# Redesigning the face of a minibinder for MraZ

The target is the transcriptional regulator MraZ from Inquilinus, and the starting design is a 70-residue minibinder. Every structure and binding effect described here is computed; nothing has been measured.

Target sequence: MALFTSTYVNKVDRKGRVSVPAGFRAALDAAGAGLVYVKPNHGLGAVDGLSEAWMEQIQTRIDELDIYSEERVALETREFAETTRLPLDPEGRMILPKELMATAGITDQATFVGLGRYFQVWEPARFEEHKKRQVAAAETLTLPKPGGRVGGGT

Starting design: HYETEAEVQARLRRAERDLEDTSRQITEEKASGDIDEALLERLEDRKDGAMYAIQSAWKDLPEVRRRAAQ

This is the structural model for those sequences.
């Protein structure tokens, strides 16, 4: 599965048009060319960027829940109700919906952050503050040793 | 009065062609050496319209397919 890595800052025009980084486009194309799913991350004040393959995995997990459960309805609402499927133009640009830009505080620049299986889109100053907290939090963490669950036993 | 799946697919294909055509025209205009800024702005607006039309058709397809399966 292709990974989203690295951080890029791109200009956003007055209509919300912004280039998706080439490496992120390549990771999206592995699952389905010319589109991306975006949703608000209200807890962080950012935008989540998701592939179709990732959305299908989320649906598969939700399908394991009781169709009548309150838990299922809450998860469906969080994961799908505010999610928008956006086309990319031939140059790899999307138009961010205004409500997502407002949620993230994005105006004329956006930071794209690769997080492995998905990416996020941030207002640059918000991301710098968020990054400081995450770097500090990670200083005492270690990855699982080889032979853990990472990479399916290879 | 509801669209058929064929009608939604047709407008999706038209919007995809419009996206490709306007994108090519923008590239050609930027490379011309004599950029017509008003034309470029109109082409960018049409490209945006094509992208919104693609998004709209994608939103409509599940409902149209559900109705056809009844």
């Amino acid at each position: 599965m292709a990974l989203f890595t690295s951080t890029y800052v791109n200009k956003v025009d007055r209509k919300g048009r912004v280039s998706v980084p080439a490496g992120f486009r390549a990771a999206l194309d592995a699952a389905g060319a010319g589109l991306v799913y975006v949703k608000p991350n209200h807890g962080l004040g950012a935008v989540d960027g998701l592939s179709e393959a990732w959305m299908e995995q989320i649906q598969t997990r939700i399908d394991e829940l009781d169709i009548y459960s309150e838990e299922r309805v809450a998860l469906e609402t969080r994961e799908f109700a505010e999610t928008t499927r956006l086309p990319l133009d031939p140059e790899g640009r999307m138009i961010l919906p205004k409500e997502l830009m407002a949620t993230a505080g994005i105006t004329d620049q956006a930071t794209f952050v690769g997080l492995g299986r998905y990416f996020q889109v941030w207002e640059p100053a918000r991301f710098e503050e968020h990054k400081k907290r995450q770097v500090a939090a990670a200083e005492t963490l270690t990855l699982p040793k080889p032979g853990g669950r990472v990479g399916g036993g290879t | 009065h509801y669209e058929t799946e064929a009608e939604v697919q047709a407008r999706l294909r038209r919007a995809e062609r419009d996206l490709e055509d306007t994108s090519r025209q923008i590239t050609e205009e930027k490379a011309s050496g004599d950029i017509d800024e008003a034309l470029l702005e109109r082409l960018e607006d049409r490209k945006d319209g094509a992208m919104y039309a693609i998004q709209s058709a994608w939103k409509d397809l599940p409902e149209v397919r559900r109705r056809a399966a009844q």

The binder lays two helices against the target's strands and loops. From helix 1, L19 rests on the target's D89 and P90, and S23 on P90. From helix 2, M51 covers the target's P87, L88, D89 and I95, while W58 lies against L35, R85, L86 and P87. Salt bridges join binder D45 to target K15, D48 to target K15 and R17, and K47 to target D89.

Each trial mutates the binder and is compared with the current lead, initially this starting design.

## Trial 1: D48V

In what direction, if any, would D48V move predicted binding? Neither way; it stays about level. Valine gives up aspartate's salt bridges to target K15 and R17 but lies against both, and still touches I95. Binder K47 also picks up a salt bridge to target E91. The charge at 48 appears replaceable, but the lead is unchanged.

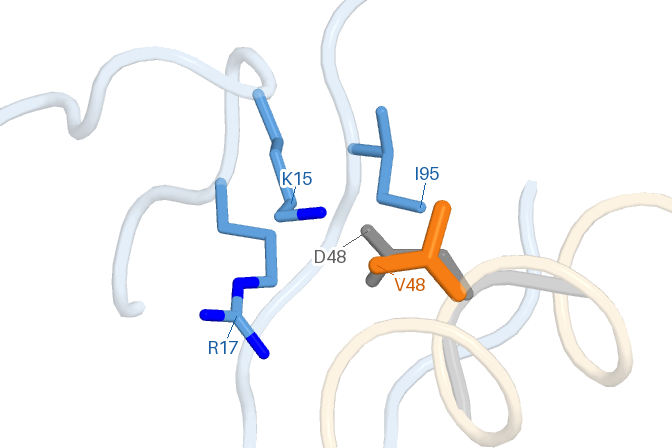
D48V beside target K15, R17 and I95, with the old side chain gray, the new one orange and target residues blue. Throughout, dashed lines are the polar contacts of just the one model drawn; the description keeps to bonds found in a majority of the models.

## Trial 2: T27H/K47Y/M51R

What should T27H/K47Y/M51R do to target engagement? Probably weaken it greatly, and no reliable pose emerges. T27 only grazed target E91, but K47 paired with target D89, and M51 covered P87 and I95. Putting charged arginine on that greasy patch may be costly, though the three mutations cannot be separated.

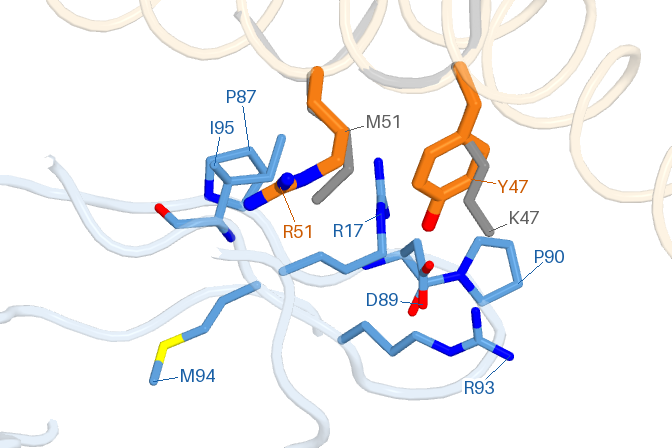
M51R and K47Y laid onto the earlier design's pose, near target P87, D89, R93 and I95.

## Trial 3: L19K/D48V/W58E

What is the expected affinity change for L19K/D48V/W58E? A large decrease, with no dependable placement on the target. D48V was harmless alone, so suspicion falls on the other two. Both put charges where hydrophobic side chains met the target: L19 at P90, and W58 at L35, L86 and P87.

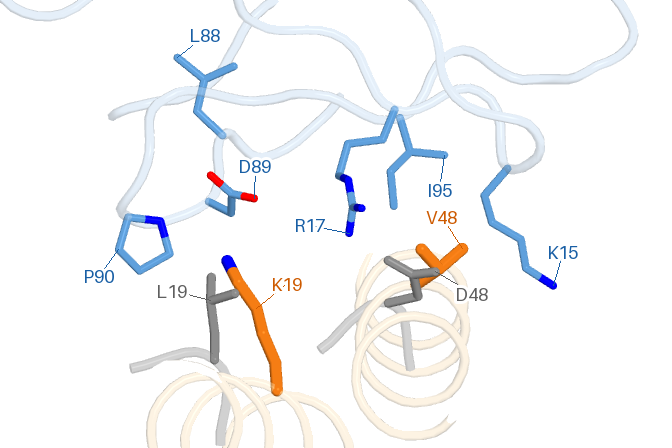
D48V and L19K with target K15, R17, D89, P90 and I95.

## Trial 4: S23E

Does predicted binding drop with S23E? Yes, steeply, and the binder no longer docks convincingly. The small serine sat against target P90, between acidic D89 and E91. Glutamate plausibly brings both crowding and repulsion to that loop.

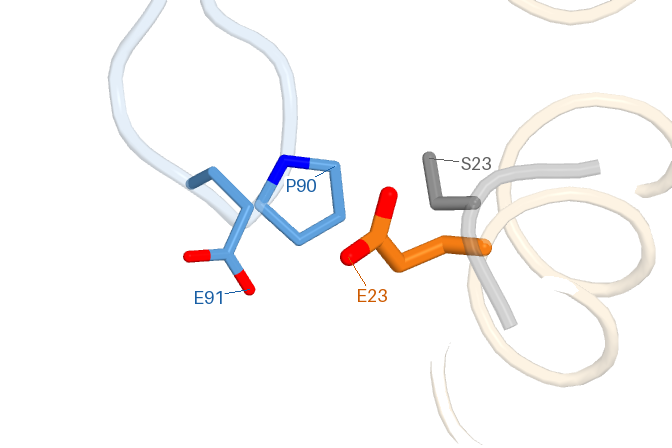
S23E next to target P90 and E91.

## Trial 5: E44Q/M51L/Y52E

Is modelled binding better after E44Q/M51L/Y52E? No, it's worse. Q44 settles against target R17, which E44 only brushed. However, L51 loses methionine's contact with target L88, and E52 hardly reaches the I95 that tyrosine leaned on. Thinner hydrophobic cover may outweigh the new contact.

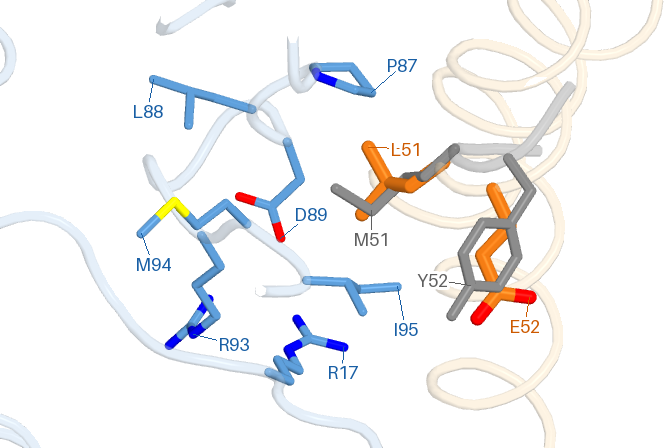
M51L and Y52E with target P87, L88, D89 and I95.

## Trial 6: L19I/E44W/D48E

Does L19I/E44W/D48E loosen the binder's predicted hold? Yes, severely, leaving no trustworthy pose. The mutations reshape the side chain on target D89 and P90, add a bulky ring near R17 and R93, and lengthen the acid that paired with K15 and R17. Any of these could be responsible.

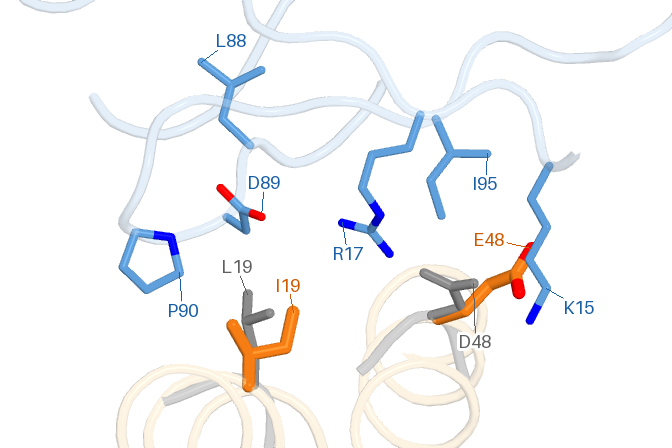
D48E and L19I laid onto the earlier design's pose, near target K15, R17, D89 and P90.

## Trial 7: L19F/D34N

Which way, if any, does L19F/D34N move predicted binding? Downward. Phenylalanine touches target D89 and P90 just as leucine did, and loop position 34 has no lasting target contact either way. Binder K30 gains a salt bridge to target E91 and Q55 meets target L86, while M51 leaves L88. These shifts don't clearly explain the decline.

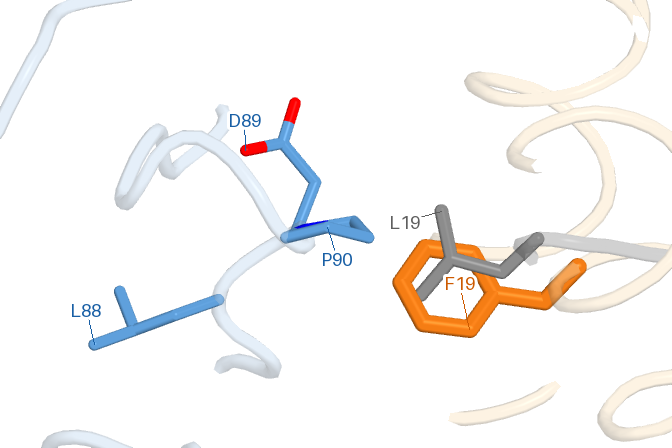
L19F beside target L88, D89 and P90.

## Trial 8: L19F/K47W

What does L19F/K47W mean for target engagement? Probably stronger engagement, and this variant becomes the current lead. K47 had a salt bridge to target D89 but sat near the like-charged R93. Tryptophan removes that repulsion, hydrogen-bonds to D89 and spreads over R17, R93, M94 and I95.

F19 now lies on target P87, L88 and D89, while binder M51 withdraws from the latter two. Binder S23 trades target P90 for a hydrogen bond to D89, and Q55 bonds to the backbone of target R85. Since L19F was part of the previous setback, K47W looks the likelier driver, though the two may cooperate.

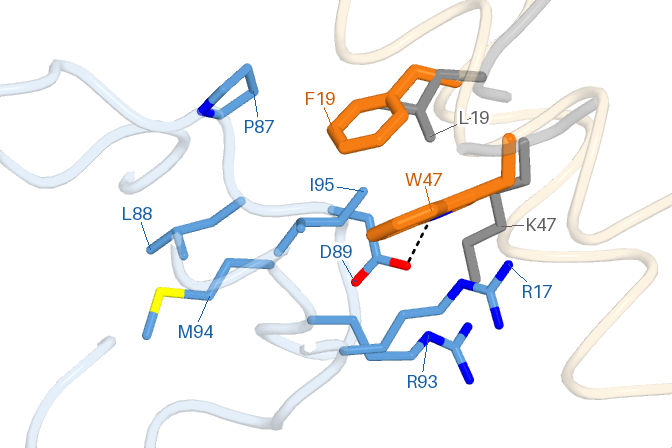
K47W and L19F with target R17, P87, L88, D89, R93, M94 and I95.

## Trial 9: M51Y

How is affinity expected to change with M51Y? It increases, so Y51 joins the lead. Tyrosine keeps methionine's contacts with target P87 and I95, adds M94, and hydrogen-bonds to the I95 backbone, although binder D48 loses touch with I95. A flat ring with a polar tip seems well suited to a strand offering both greasy side chains and an available backbone.

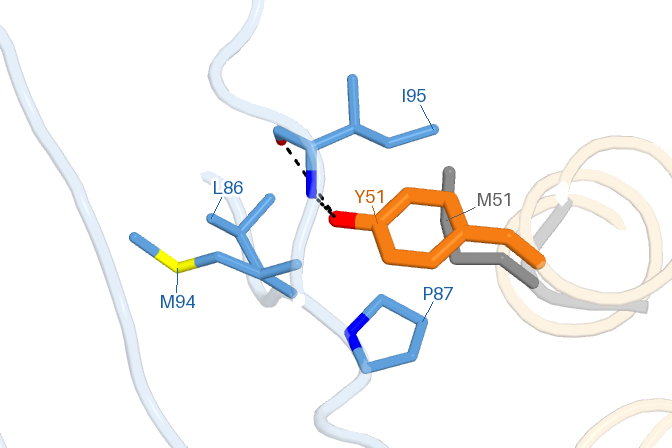
M51Y against target L86, P87, M94 and I95.

## Trial 10: Q55N

Does Q55N lower predicted binding? Yes, it drops. Asparagine still touches target P87 but loses the hydrogen bond to the R85 backbone. It carries the same amide as glutamine on a side chain one carbon shorter, so reach is the likely problem.

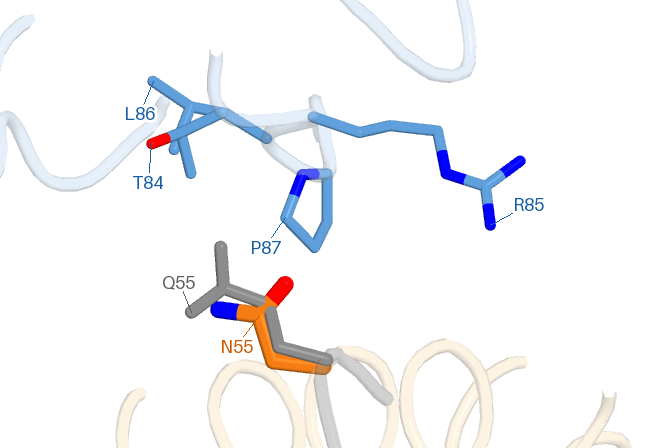
Q55N near target T84, R85, L86 and P87.

## Trial 11: F19Q/W58F

Is predicted binding better after F19Q/W58F? No, it's much worse, and the pose becomes uncertain. Polar glutamine replaces the ring on target P87, L88 and D89, while a smaller ring replaces the tryptophan on R85, L86 and P87. Losing hydrophobic surface on both sides of P87 may be too much.

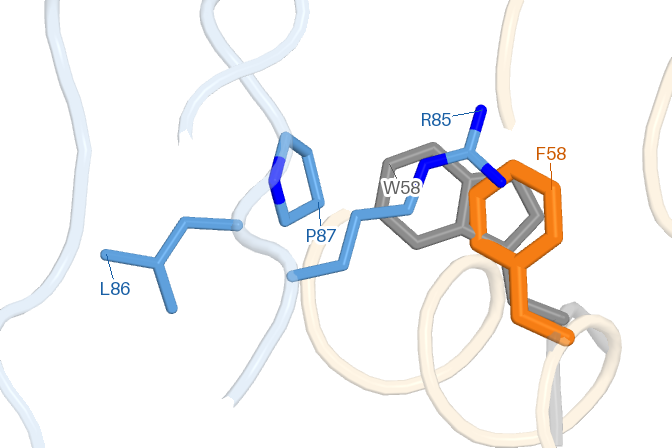
W58F laid onto the earlier design's pose, by target R85, L86 and P87.

## Trial 12: D45E/W58Y

Does D45E/W58Y reduce the modelled grip on the target? Yes, greatly. E45 fails to keep aspartate's salt bridge to target K15. Y58 retains target R85 and P87 but loses L86, and binder Q55's bond to the R85 backbone disappears. Both substitutions look conservative, yet each gives up a contact, and their shares of the loss are unknown.

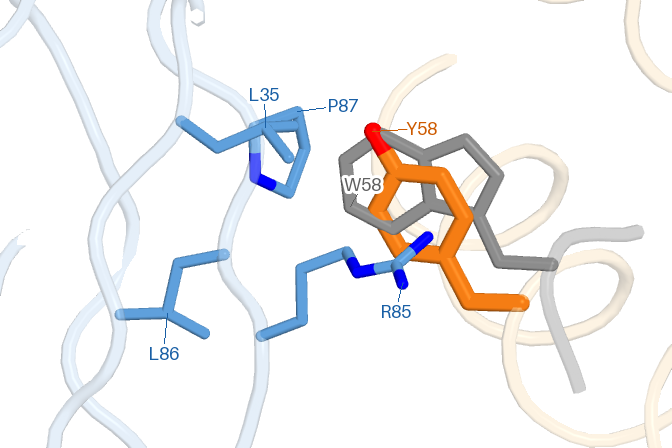
W58Y with target L35, R85, L86 and P87.

## Trial 13: Y51Q

In what direction would Y51Q shift predicted binding? Downward. Glutamine still meets target P87 and I95, but loses M94 and the hydrogen bond to the I95 backbone. A polar tip apparently isn't enough without a ring to position it and cover the strand.

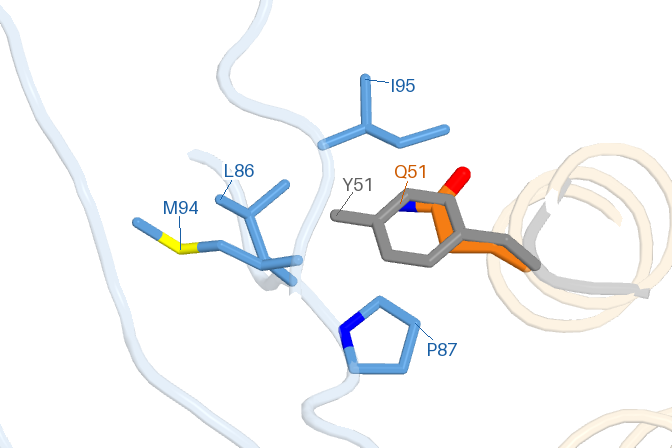
Y51Q beside target L86, P87, M94 and I95.

## Trial 14: F19W

What consequence should F19W have for engagement? Probably a far weaker interaction. Tryptophan touches the same target residues, P87, L88 and D89, while binder S23 loses a hydrogen bond to target R93. The larger ring may nudge helix 1 out of place, but the contacts hardly account for so large a fall.

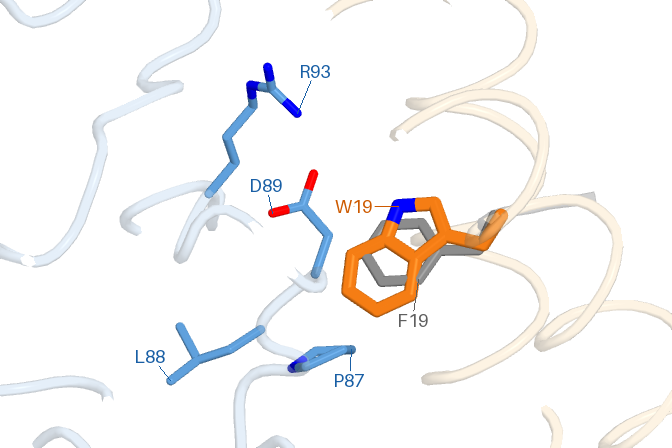
F19W with target P87, L88, D89 and R93.

## Trial 15: F19E/W58R

What affinity change is expected from F19E/W58R? A large decrease, with no credible bound arrangement. Both rings that lay on target P87 become charged. E19 would approach the target's acidic D89, and R58 its basic R85, so repulsion may compound the lost packing.

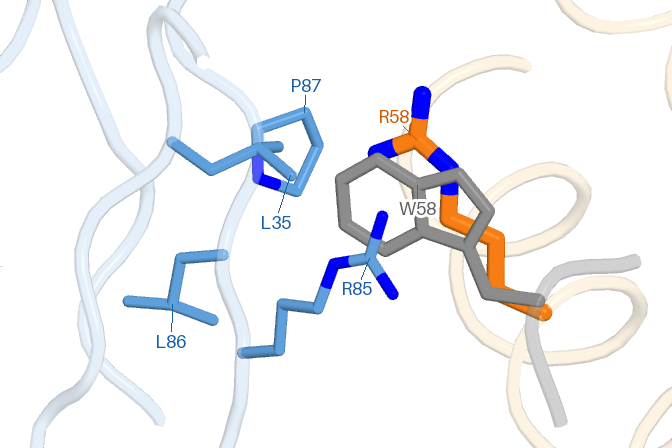
W58R near target L35, R85, L86 and P87.

## Trial 16: F19L/S23D/D48E

Does predicted binding fall with F19L/S23D/D48E? Yes, sharply. L19 keeps only target D89, letting go of P87 and L88. D23 loses serine's hydrogen bonds to target D89 and R93 and sits close to acidic D89 and E91. E48 pairs with target K15 but no longer R17.

A new salt bridge from binder E44 to target R93 doesn't rescue the variant. Blame can't be assigned, but the acid at 23 echoes S23E.

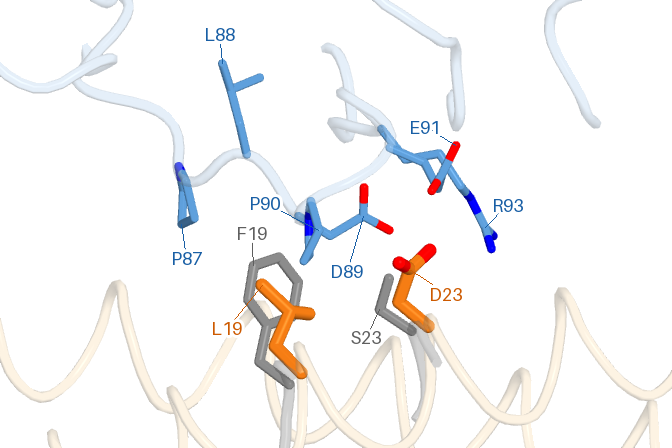
S23D and F19L along target P87, L88, D89, P90, E91 and R93.

## Trial 17: D18E/T27K/D48T

Is modelled binding better after D18E/T27K/D48T? Better, yes, and all three mutations enter the lead. T27 only skimmed target E91 and R93, whereas K27 reaches E91 and forms a salt bridge. T48 exchanges aspartate's salt bridges for a hydrogen bond to target R17. Position 18 stays out of steady contact.

Binder E44 also pairs with target R93, while the S23 bond to R93 and the D45 bridge to target K15 go. Matching lysine to the acidic loop is an appealing explanation, but it isn't tested alone.

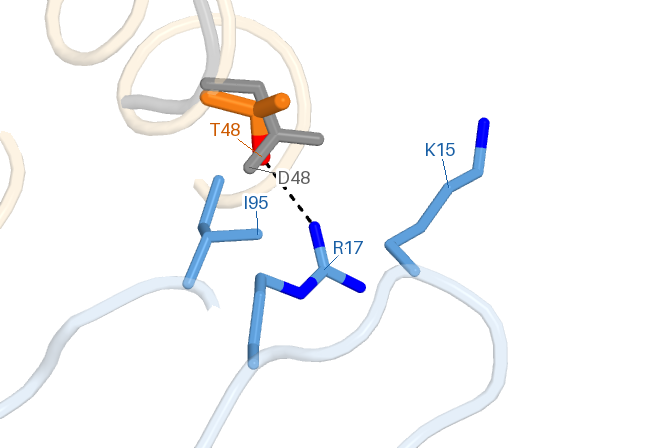
D48T with target K15, R17 and I95.

## Trial 18: Y51I

Does Y51I weaken the predicted hold? Yes, by a wide margin. Isoleucine keeps target P87 and I95 but loses M94 and the backbone hydrogen bond. Binder D45 regains target K15 and T48 meets I95, without making up the difference. Hydrophobicity alone seems insufficient here, and a short, branched side chain may also suit the helix poorly.

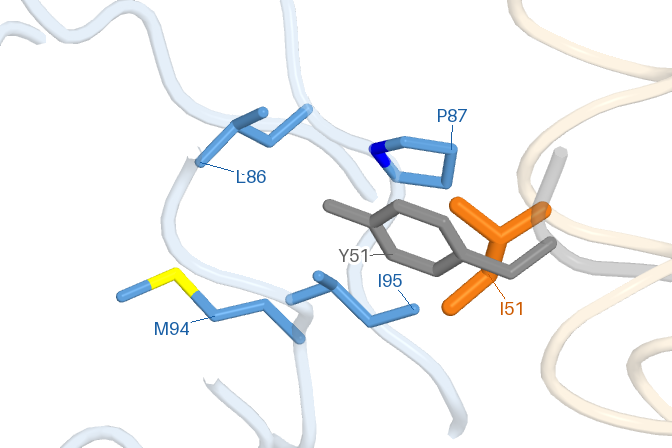
Y51I against target L86, P87, M94 and I95.

## Trial 19: T22S

Which way, if any, does T22S move predicted binding? It stays about where it was, so the lead keeps T22. Neither side chain makes a stable target contact. Binder W58 slips off target L35, with no evident cost.

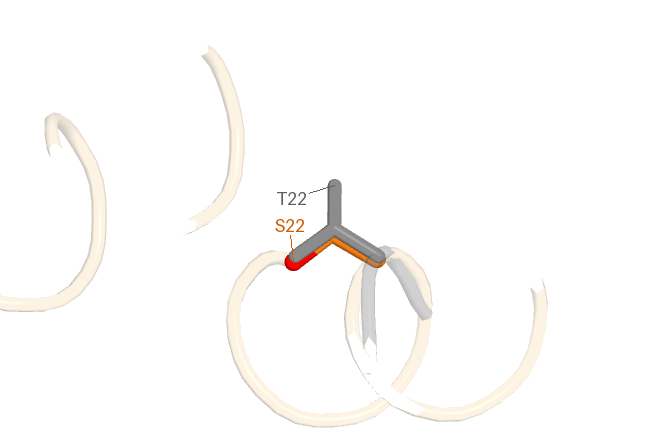
T22S, with no target residue close enough to be drawn.

## The final design

The best design is the one from trial 17, carrying D18E/L19F/T27K/K47W/D48T/M51Y. It is predicted to bind far better than the start, and its interface is modelled with confidence.

Final sequence: HYETEAEVQARLRRAEREFEDTSRQIKEEKASGDIDEALLERLEDRWTGAYYAIQSAWKDLPEVRRRAAQ

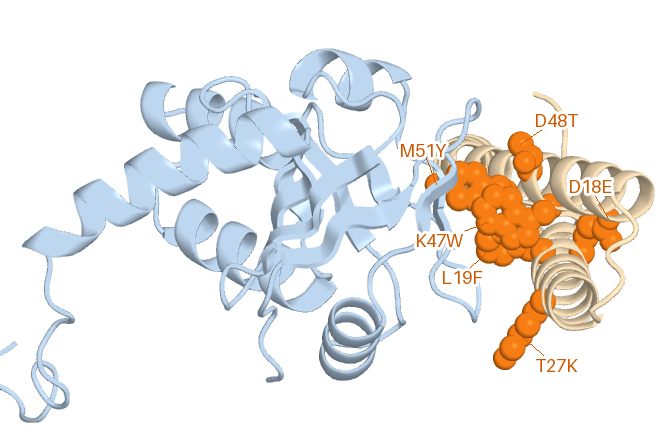
The whole final complex, with the target pale blue, the binder pale orange and side chains that differ from the start as orange spheres.

## What MraZ wants from a binder

The predictions favor an aromatic core over the target stretch from R85 to I95. Binder W47 spans target R17, R93, M94 and I95 while hydrogen-bonding to D89. Y51 covers target P87 and M94 and bonds to the I95 backbone, outdoing methionine, glutamine and isoleucine. Alongside W47, position 19 suits phenylalanine, and tryptophan there is strongly disfavored. W58 looks worth keeping on target R85, L86 and P87, although its replacements all came with other mutations. Binder Y52 and I54 complete the cover on target I95 and P87.

Around that core, the models favor polar side chains of the right length: glutamine at 55 to reach the target R85 backbone, and a small serine at 23 for target D89. Binder K27 and E44 complement target E91 and R93, though neither pairing is isolated. Position 48 needs no charge, with valine tolerated and threonine in the final design.

The changes to avoid, on these predictions, are acids at 23 beside the target's acidic loop, a shorter amide at 55, loss of the ring at 51, and probably charges at 19, 51 or 58, where the binder covers the surface around target P87.